Q: How does a binder satisfy a site where exposed tryptophan and methionine lie among acidic and basic side chains? The target is immunity protein 50 of a Burkholderiaceae polymorphic toxin system.

Target: MMSGAFDFWTGELAVDTGAKLAPRRTTRADLIAAGWTTLDSQSDWETLSVNQIMIWGHSFAVSARFHEGRFVAIDCLWNDGSILKQDWSATEDDLIREKKALSTLIASKGQTALAVTSLGVDAFEFSWGTISVRADPRSMMVLLSIAYT

Starting minibinder: SKLLRMLQDVKDAIKDDPEATRLLQTILKSPRLEGIKKELAKMSKEDLEEVKEILEEIMKYFTEDVKKHAQEVIDEAEKEIKKQ

The two are predicted to dock like this:
Amino acid sequence: MMSGAFDFWTGELAVDTGAKLAPRRTTRADLIAAGWTTLDSQSDWETLSVNQIMIWGHSFAVSARFHEGRFVAIDCLWNDGSILKQDWSATEDDLIREKKALSTLIASKGQTALAVTSLGVDAFEFSWGTISVRADPRSMMVLLSIAYT
Amino acid sequence: SKLLRMLQDVKDAIKDDPEATRLLQTILKSPRLEGIKKELAKMSKEDLEEVKEILEEIMKYFTEDVKKHAQEVIDEAEKEIKKQ
Repeated sequence: MMSGAFDFWTGELAVDTGAKLAPRRTTRADLIAAGWTTLDSQSDWETLSVNQIMIWGHSFAVSARFHEGRFVAIDCLWNDGSILKQDWSATEDDLIREKKALSTLIASKGQTALAVTSLGVDAFEFSWGTISVRADPRSMMVLLSIAYT
Repeated sequence: SKLLRMLQDVKDAIKDDPEATRLLQTILKSPRLEGIKKELAKMSKEDLEEVKEILEEIMKYFTEDVKKHAQEVIDEAEKEIKKQ
């Protein structure tokens, strides 16, 4: 079971298998060597994923996104959140509730306040980038995204 | 069905957005794959046929690992159709 420590100061995710997800440093080869697998590869985009990393005491399915060979973002799905159990029976209100719960977790762990909030999206701004939480009724997912500037 | 609607949305978006399948591929590689199979058991024959048609059309954009999971969904839809 992989565990990760997210540093809100730097935006870096350190995984206990030795991988470090950091802008301008993380390579595709490093993640493959650490057991990540290709989820999607199309045009200039590639996504590598692992099914479970424990972060903040919670389980996440984690994706590392590459654009033109450069690591640009992390996407996380909350495995022990409510939406995974509800699956295709979840409502939009259920998605919004999980969005708020996940944003509360981020605010608590980062000792930070929301910069932007709307019905579907909450965002936290940092010097290195943005953490956003999106309730997406098209895919029935709540997506935590860490995007680097 | 929410599942069928999602598949229709991906099909409609894929020509204009090369990343349109990313979230669907995430679902197919996740435990939610089993939820898809359970959802198929609730669907009409007409909807099951449409699920098959969409997946057969869009799976060419998937990675090889995800194509295997998409084929599992197609095969399960065929089994459900035969029950009806």

A: It must cover greasy surfaces without burying unpaired charges. All structures and binding outcomes here are computed predictions, not experimental measurements.

Q: What do the binder substitutions K2P, A13Y and I58K do?

A: K2, in helix 1, touches target W88 and M140 and hydrogen-bonds to A90's backbone; A13 and I58 lack steady target contacts. The variant is predicted to be very damaging, with no reliable placement. Proline may disturb the helix, but its effect isn't isolated.

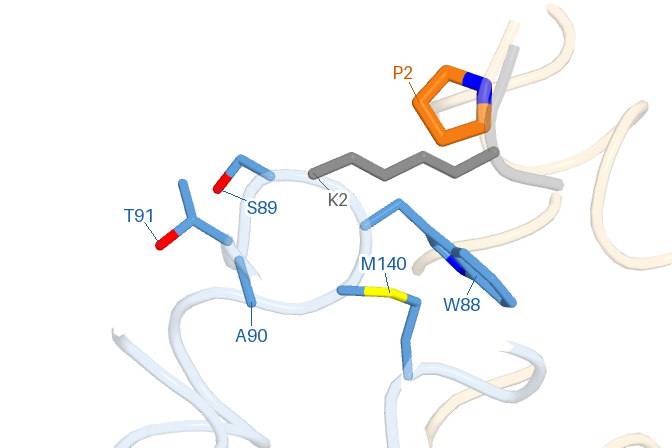
K2P is overlaid on the starting pose near target W88 and M140, with the old side chain gray, the new orange and target residues blue. In every panel, a dashed line is a polar contact in that particular model; only those that persist from model to model count as bonds in the text.

Q: And E19W alone?

A: E19, in helix 2, rests against target W45 and pairs with R65. Predicted binding weakens sharply, and docking becomes uncertain. Bulky, neutral tryptophan probably cannot replace an acid beside that arginine.

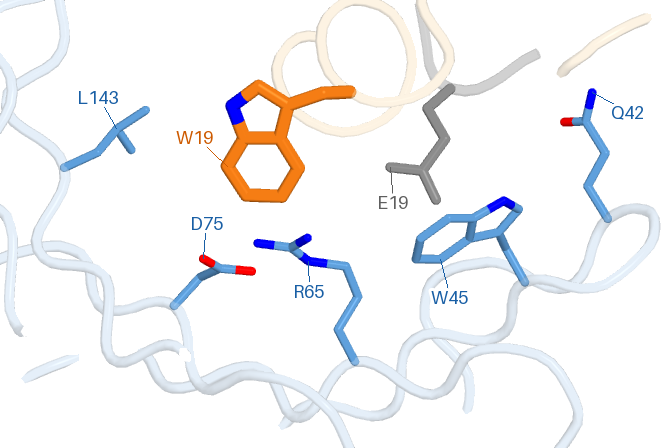
E19W is shown with target W45 and R65.

Q: What about E19R, R22V and Q25R?

A: Besides E19's pairing, binder R22 bridges to target D75 despite nearby R65 and R134, while binder Q25 touches target L39 and hydrogen-bonds to D40. This variant comes out far behind in the prediction. It has no dependable pose, plausibly because both salt bridges disappear.

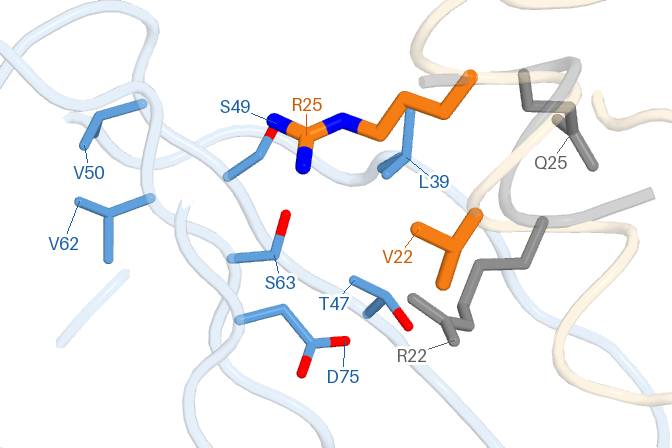
R22V and Q25R are overlaid on the starting pose near target L39 and D75.

Q: How do Q25H and G35F fare?

A: Q25 bonds to target D40; G35, in helix 3, grazes target D87 and W88. A much weaker binder is expected. Without a trustworthy placement, lost bonding and crowding remain guesses.

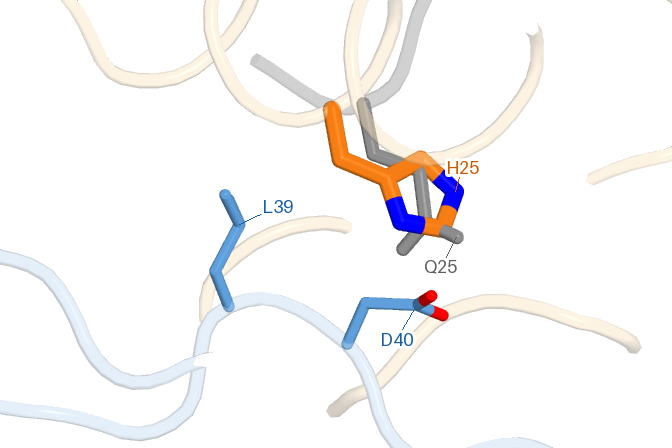
Q25H appears beside target L39 and D40.

Q: And Q25A, I27F and M43L?

A: Near Q25 on helix 2, I27 lies against target W88 and M141; the binder's loop residue M43 has no steady partner. The combination is predicted to weaken binding. A25 keeps target L39 but loses D40, and F27 keeps target W88 but loses M141. Those losses apparently outweigh new contacts with target Q42 and W45.

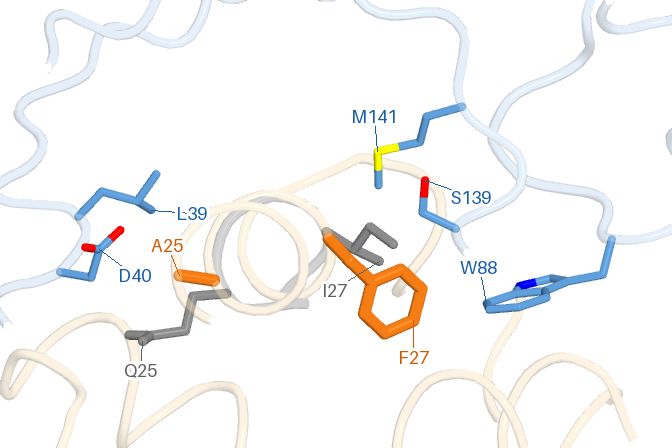
Q25A and I27F appear with target L39, D40, W88 and M141.

Q: What of K2E, E39Q and Y61R?

A: K2 sits against target W88 and M140. E39 skims target W88, and Y61, in helix 4, skims target D40 and Q42. This is a far poorer predicted binder, without a settled pose. Charge changes may matter, but no contacts establish the cause.

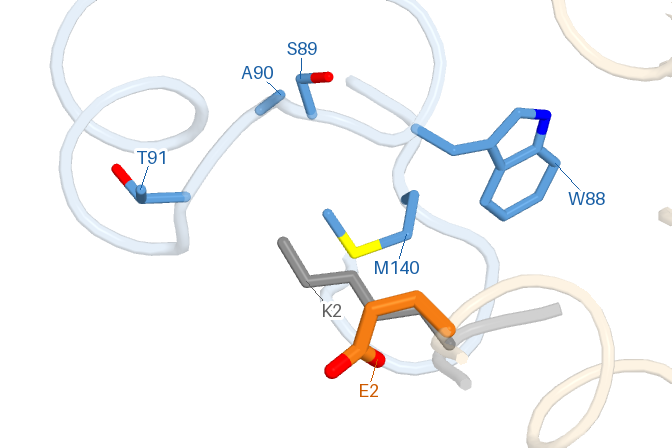
K2E is shown near target W88, A90 and M140.

Q: What happens with I27E and Y61A?

A: I27 covers target W88 and M141, while Y61 is peripheral. The pair is predicted to be severely damaging, leaving placement unclear. Glutamate may be costly to bury there.

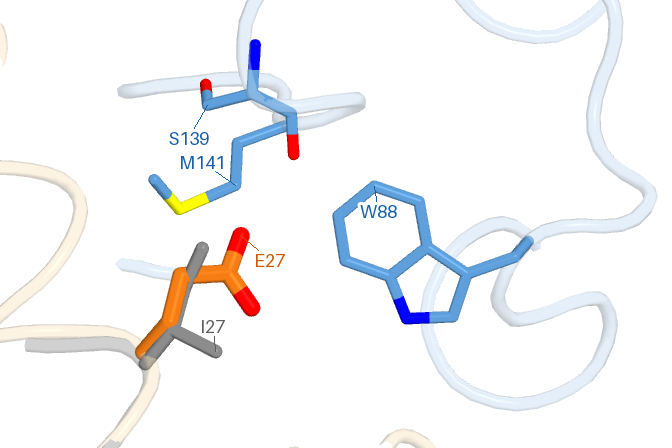
I27E appears with target W88, S139 and M141.

Q: And R32E with I36Q?

A: In helix 3, R32 touches target L84, pairs with D87 and bonds to M140's backbone; I36 brushes target W88. The variant falls far behind in the prediction. No convincing pose emerges, perhaps partly because glutamate repels target D87.

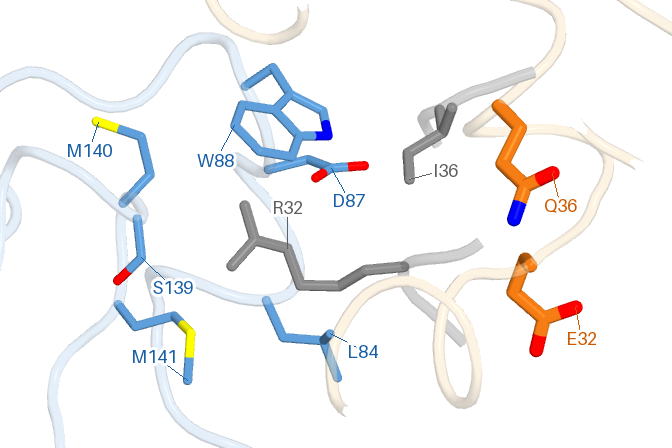
R32E and I36Q are overlaid on the starting pose near target D87 and W88.

Q: How about R22M, Y61E and T63S?

A: R22 pairs with target D75; Y61 and loop residue T63 lightly touch the target around D40. Binding is expected to be much weaker, with no reliable docking. Losing the salt bridge is one possible cause.

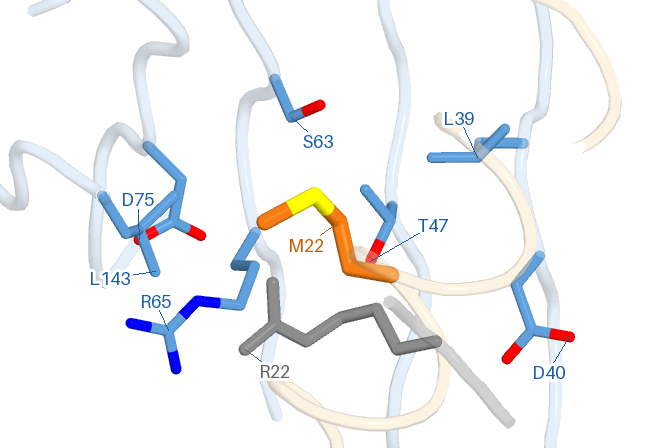
R22M is shown with target R65 and D75.

Q: What does M6F do?

A: M6, in helix 1, contacts target W88 and S139. The substitution is predicted to strengthen binding, so this variant replaces the start as the working design. F6 keeps both partners and adds target R138, while binder L23 gains target L143. The broad ring probably covers this surface more fully.

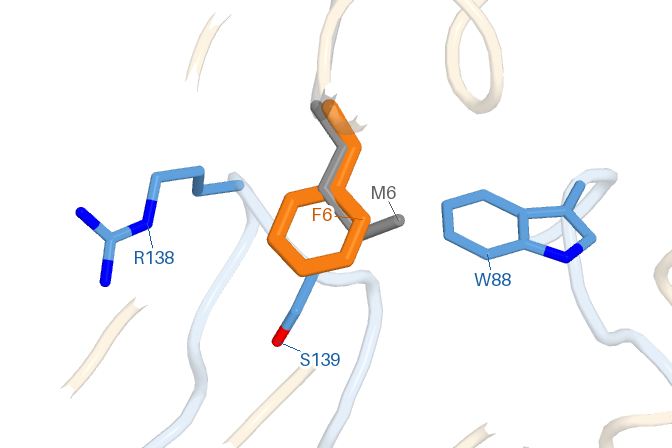
M6F appears with target W88, R138 and S139.

Q: And adding T21K and I36F?

A: T21 scarcely reaches target Q42, and I36 grazes target D87 and W88. The pair comes out ahead in the prediction, and both are kept. K21 forms a salt bridge with target D40 and a hydrogen bond with Q42; F36 rests on target W88. Longer reach at either position could explain the gain.

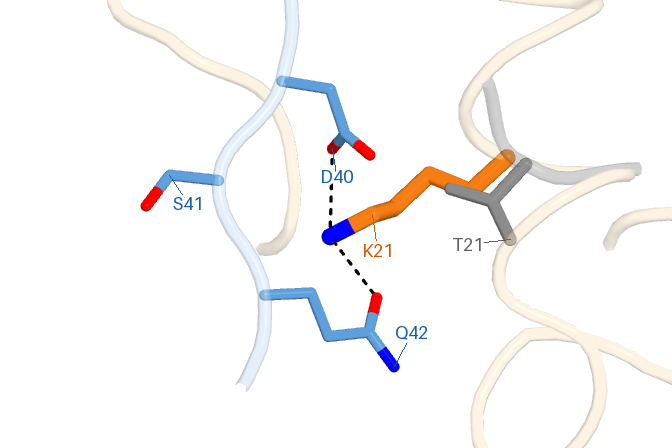
T21K is shown beside target D40 and Q42.

Q: What about P31K and G35S?

A: P31, in a loop, touches target N79 and L84; G35 skims target D87 and W88. These are predicted to be tolerated, with little change, and aren't kept. K31 retains target N79 and trades L84 for a hydrogen bond to Q52, while S35 meets target D87. Gains and losses may cancel.

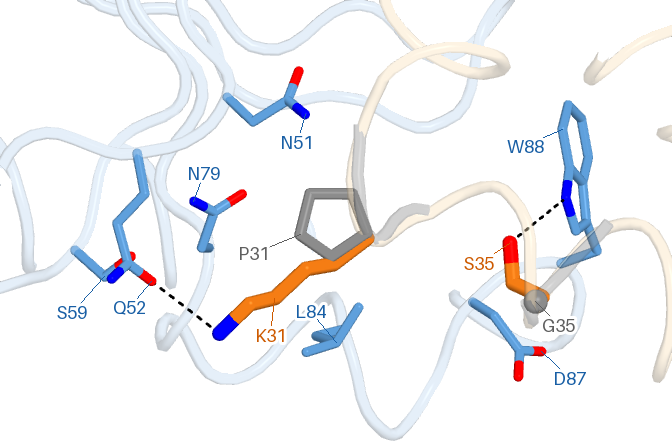
P31K and G35S appear with target Q52, N79 and D87.

Q: How do K2P and R32Q fare?

A: K2 contacts target W88, A90 and M140, and R32 pairs with target D87. The result is a poorer predicted binder. P2 retains only W88, and Q32 shifts to target L77, M141 and W78's backbone. Binder K42 picks up D87, apparently without offsetting the losses, which include packing elsewhere.

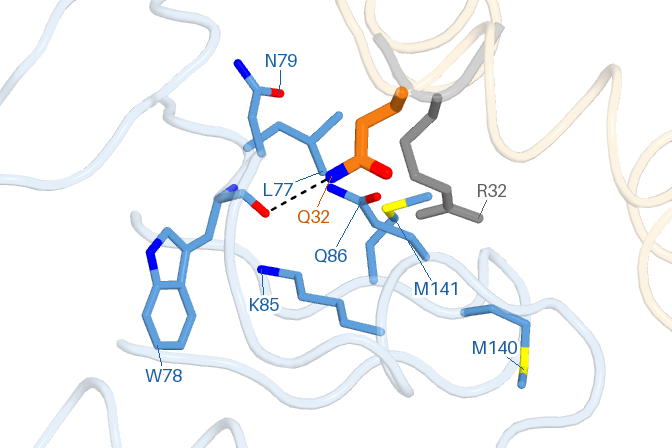
R32Q is shown with target L77, W78 and M141.

Q: And R22H, T26Y and T63L?

A: R22 bridges to target D75, T26 touches target L77, and T63 bonds to target L39's backbone. Predicted binding drops steeply. Y26 and L63 add packing, but that bridge and bond vanish, as do binder K29's bonds to target T37 and S49. Extra bulk seems a poor exchange for polar pairing.

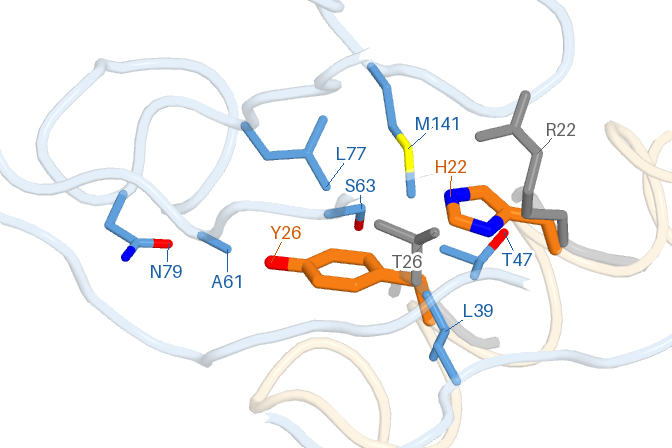
R22H and T26Y appear with target L39, T47, L77 and M141.

Q: What of K2R, I27K and P31N?

A: K2 touches target W88, A90 and M140; I27, target W88 and M141; P31, target N79 and L84. The set is predicted to be advantageous and joins the working design. K27 preserves the packing, pairs with target D87 and bonds to the S139 and M140 backbones. R2 keeps only target M140, and N31 grazes target N51. Lysine's greasy stem and positive tip plausibly suit position 27 where glutamate and phenylalanine don't, though no variant isolates this.

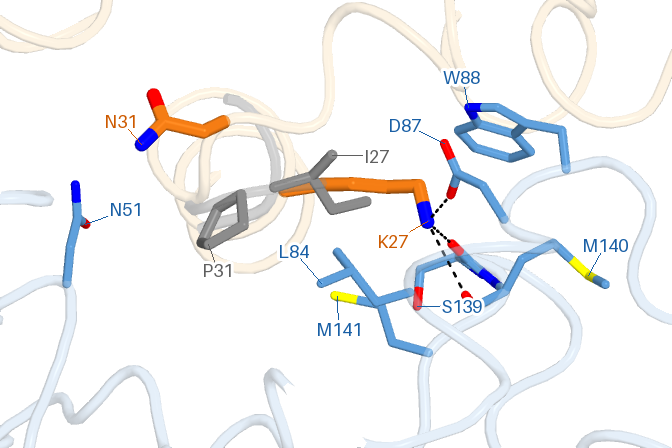
I27K and P31N are shown with target N51, D87, W88 and M141.

Q: And K38Q?

A: K38, in helix 3, hardly reaches target K85. The substitution is predicted to be neutral and isn't kept. Q38 is equally marginal, probably explaining the indifference.

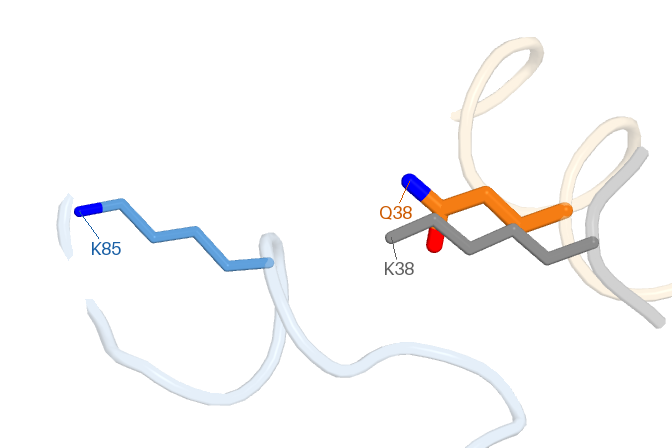
K38Q appears near target K85.

Q: Which design is best overall?

A: The one carrying K2R, M6F, T21K, I27K, P31N and I36F, which has a confidently modelled interface and is expected to bind far better than the start.

Its sequence: SRLLRFLQDVKDAIKDDPEAKRLLQTKLKSNRLEGFKKELAKMSKEDLEEVKEILEEIMKYFTEDVKKHAQEVIDEAEKEIKKQ

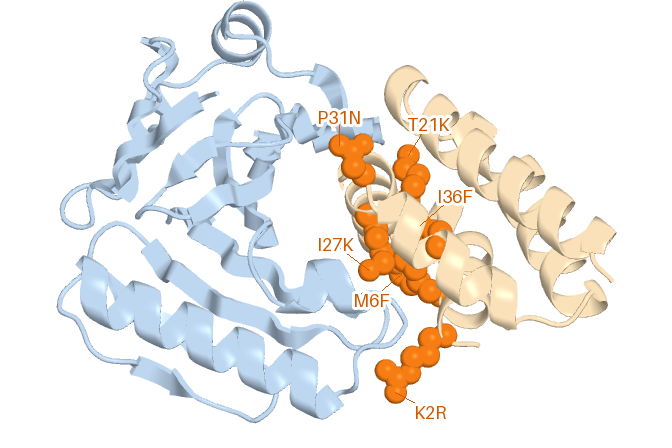
The whole complex shows the target pale blue, the binder pale orange and substituted side chains as orange spheres.

Q: What does this target want from a binder?

A: The predictions favor aromatic cover for target W88 from binder position 6 and possibly 36. Along helix 2 they favor matched polar partners: an acid at 19 for target R65 or, in the best design, R134; lysine at 21 and glutamine at 25 for target D40; arginine at 22 for target D75; and lysine at 27 for target D87 and nearby backbone. Binder K29 and T63 add hydrogen bonds to the target's strands.

They disfavor trading these pairings for bulk, acids at binder positions 2, 27 or 32, proline at 2, and glutamine at 32. Most of these preferences are inferred from combined substitutions; only the gain at 6 and the loss at 19 are isolated.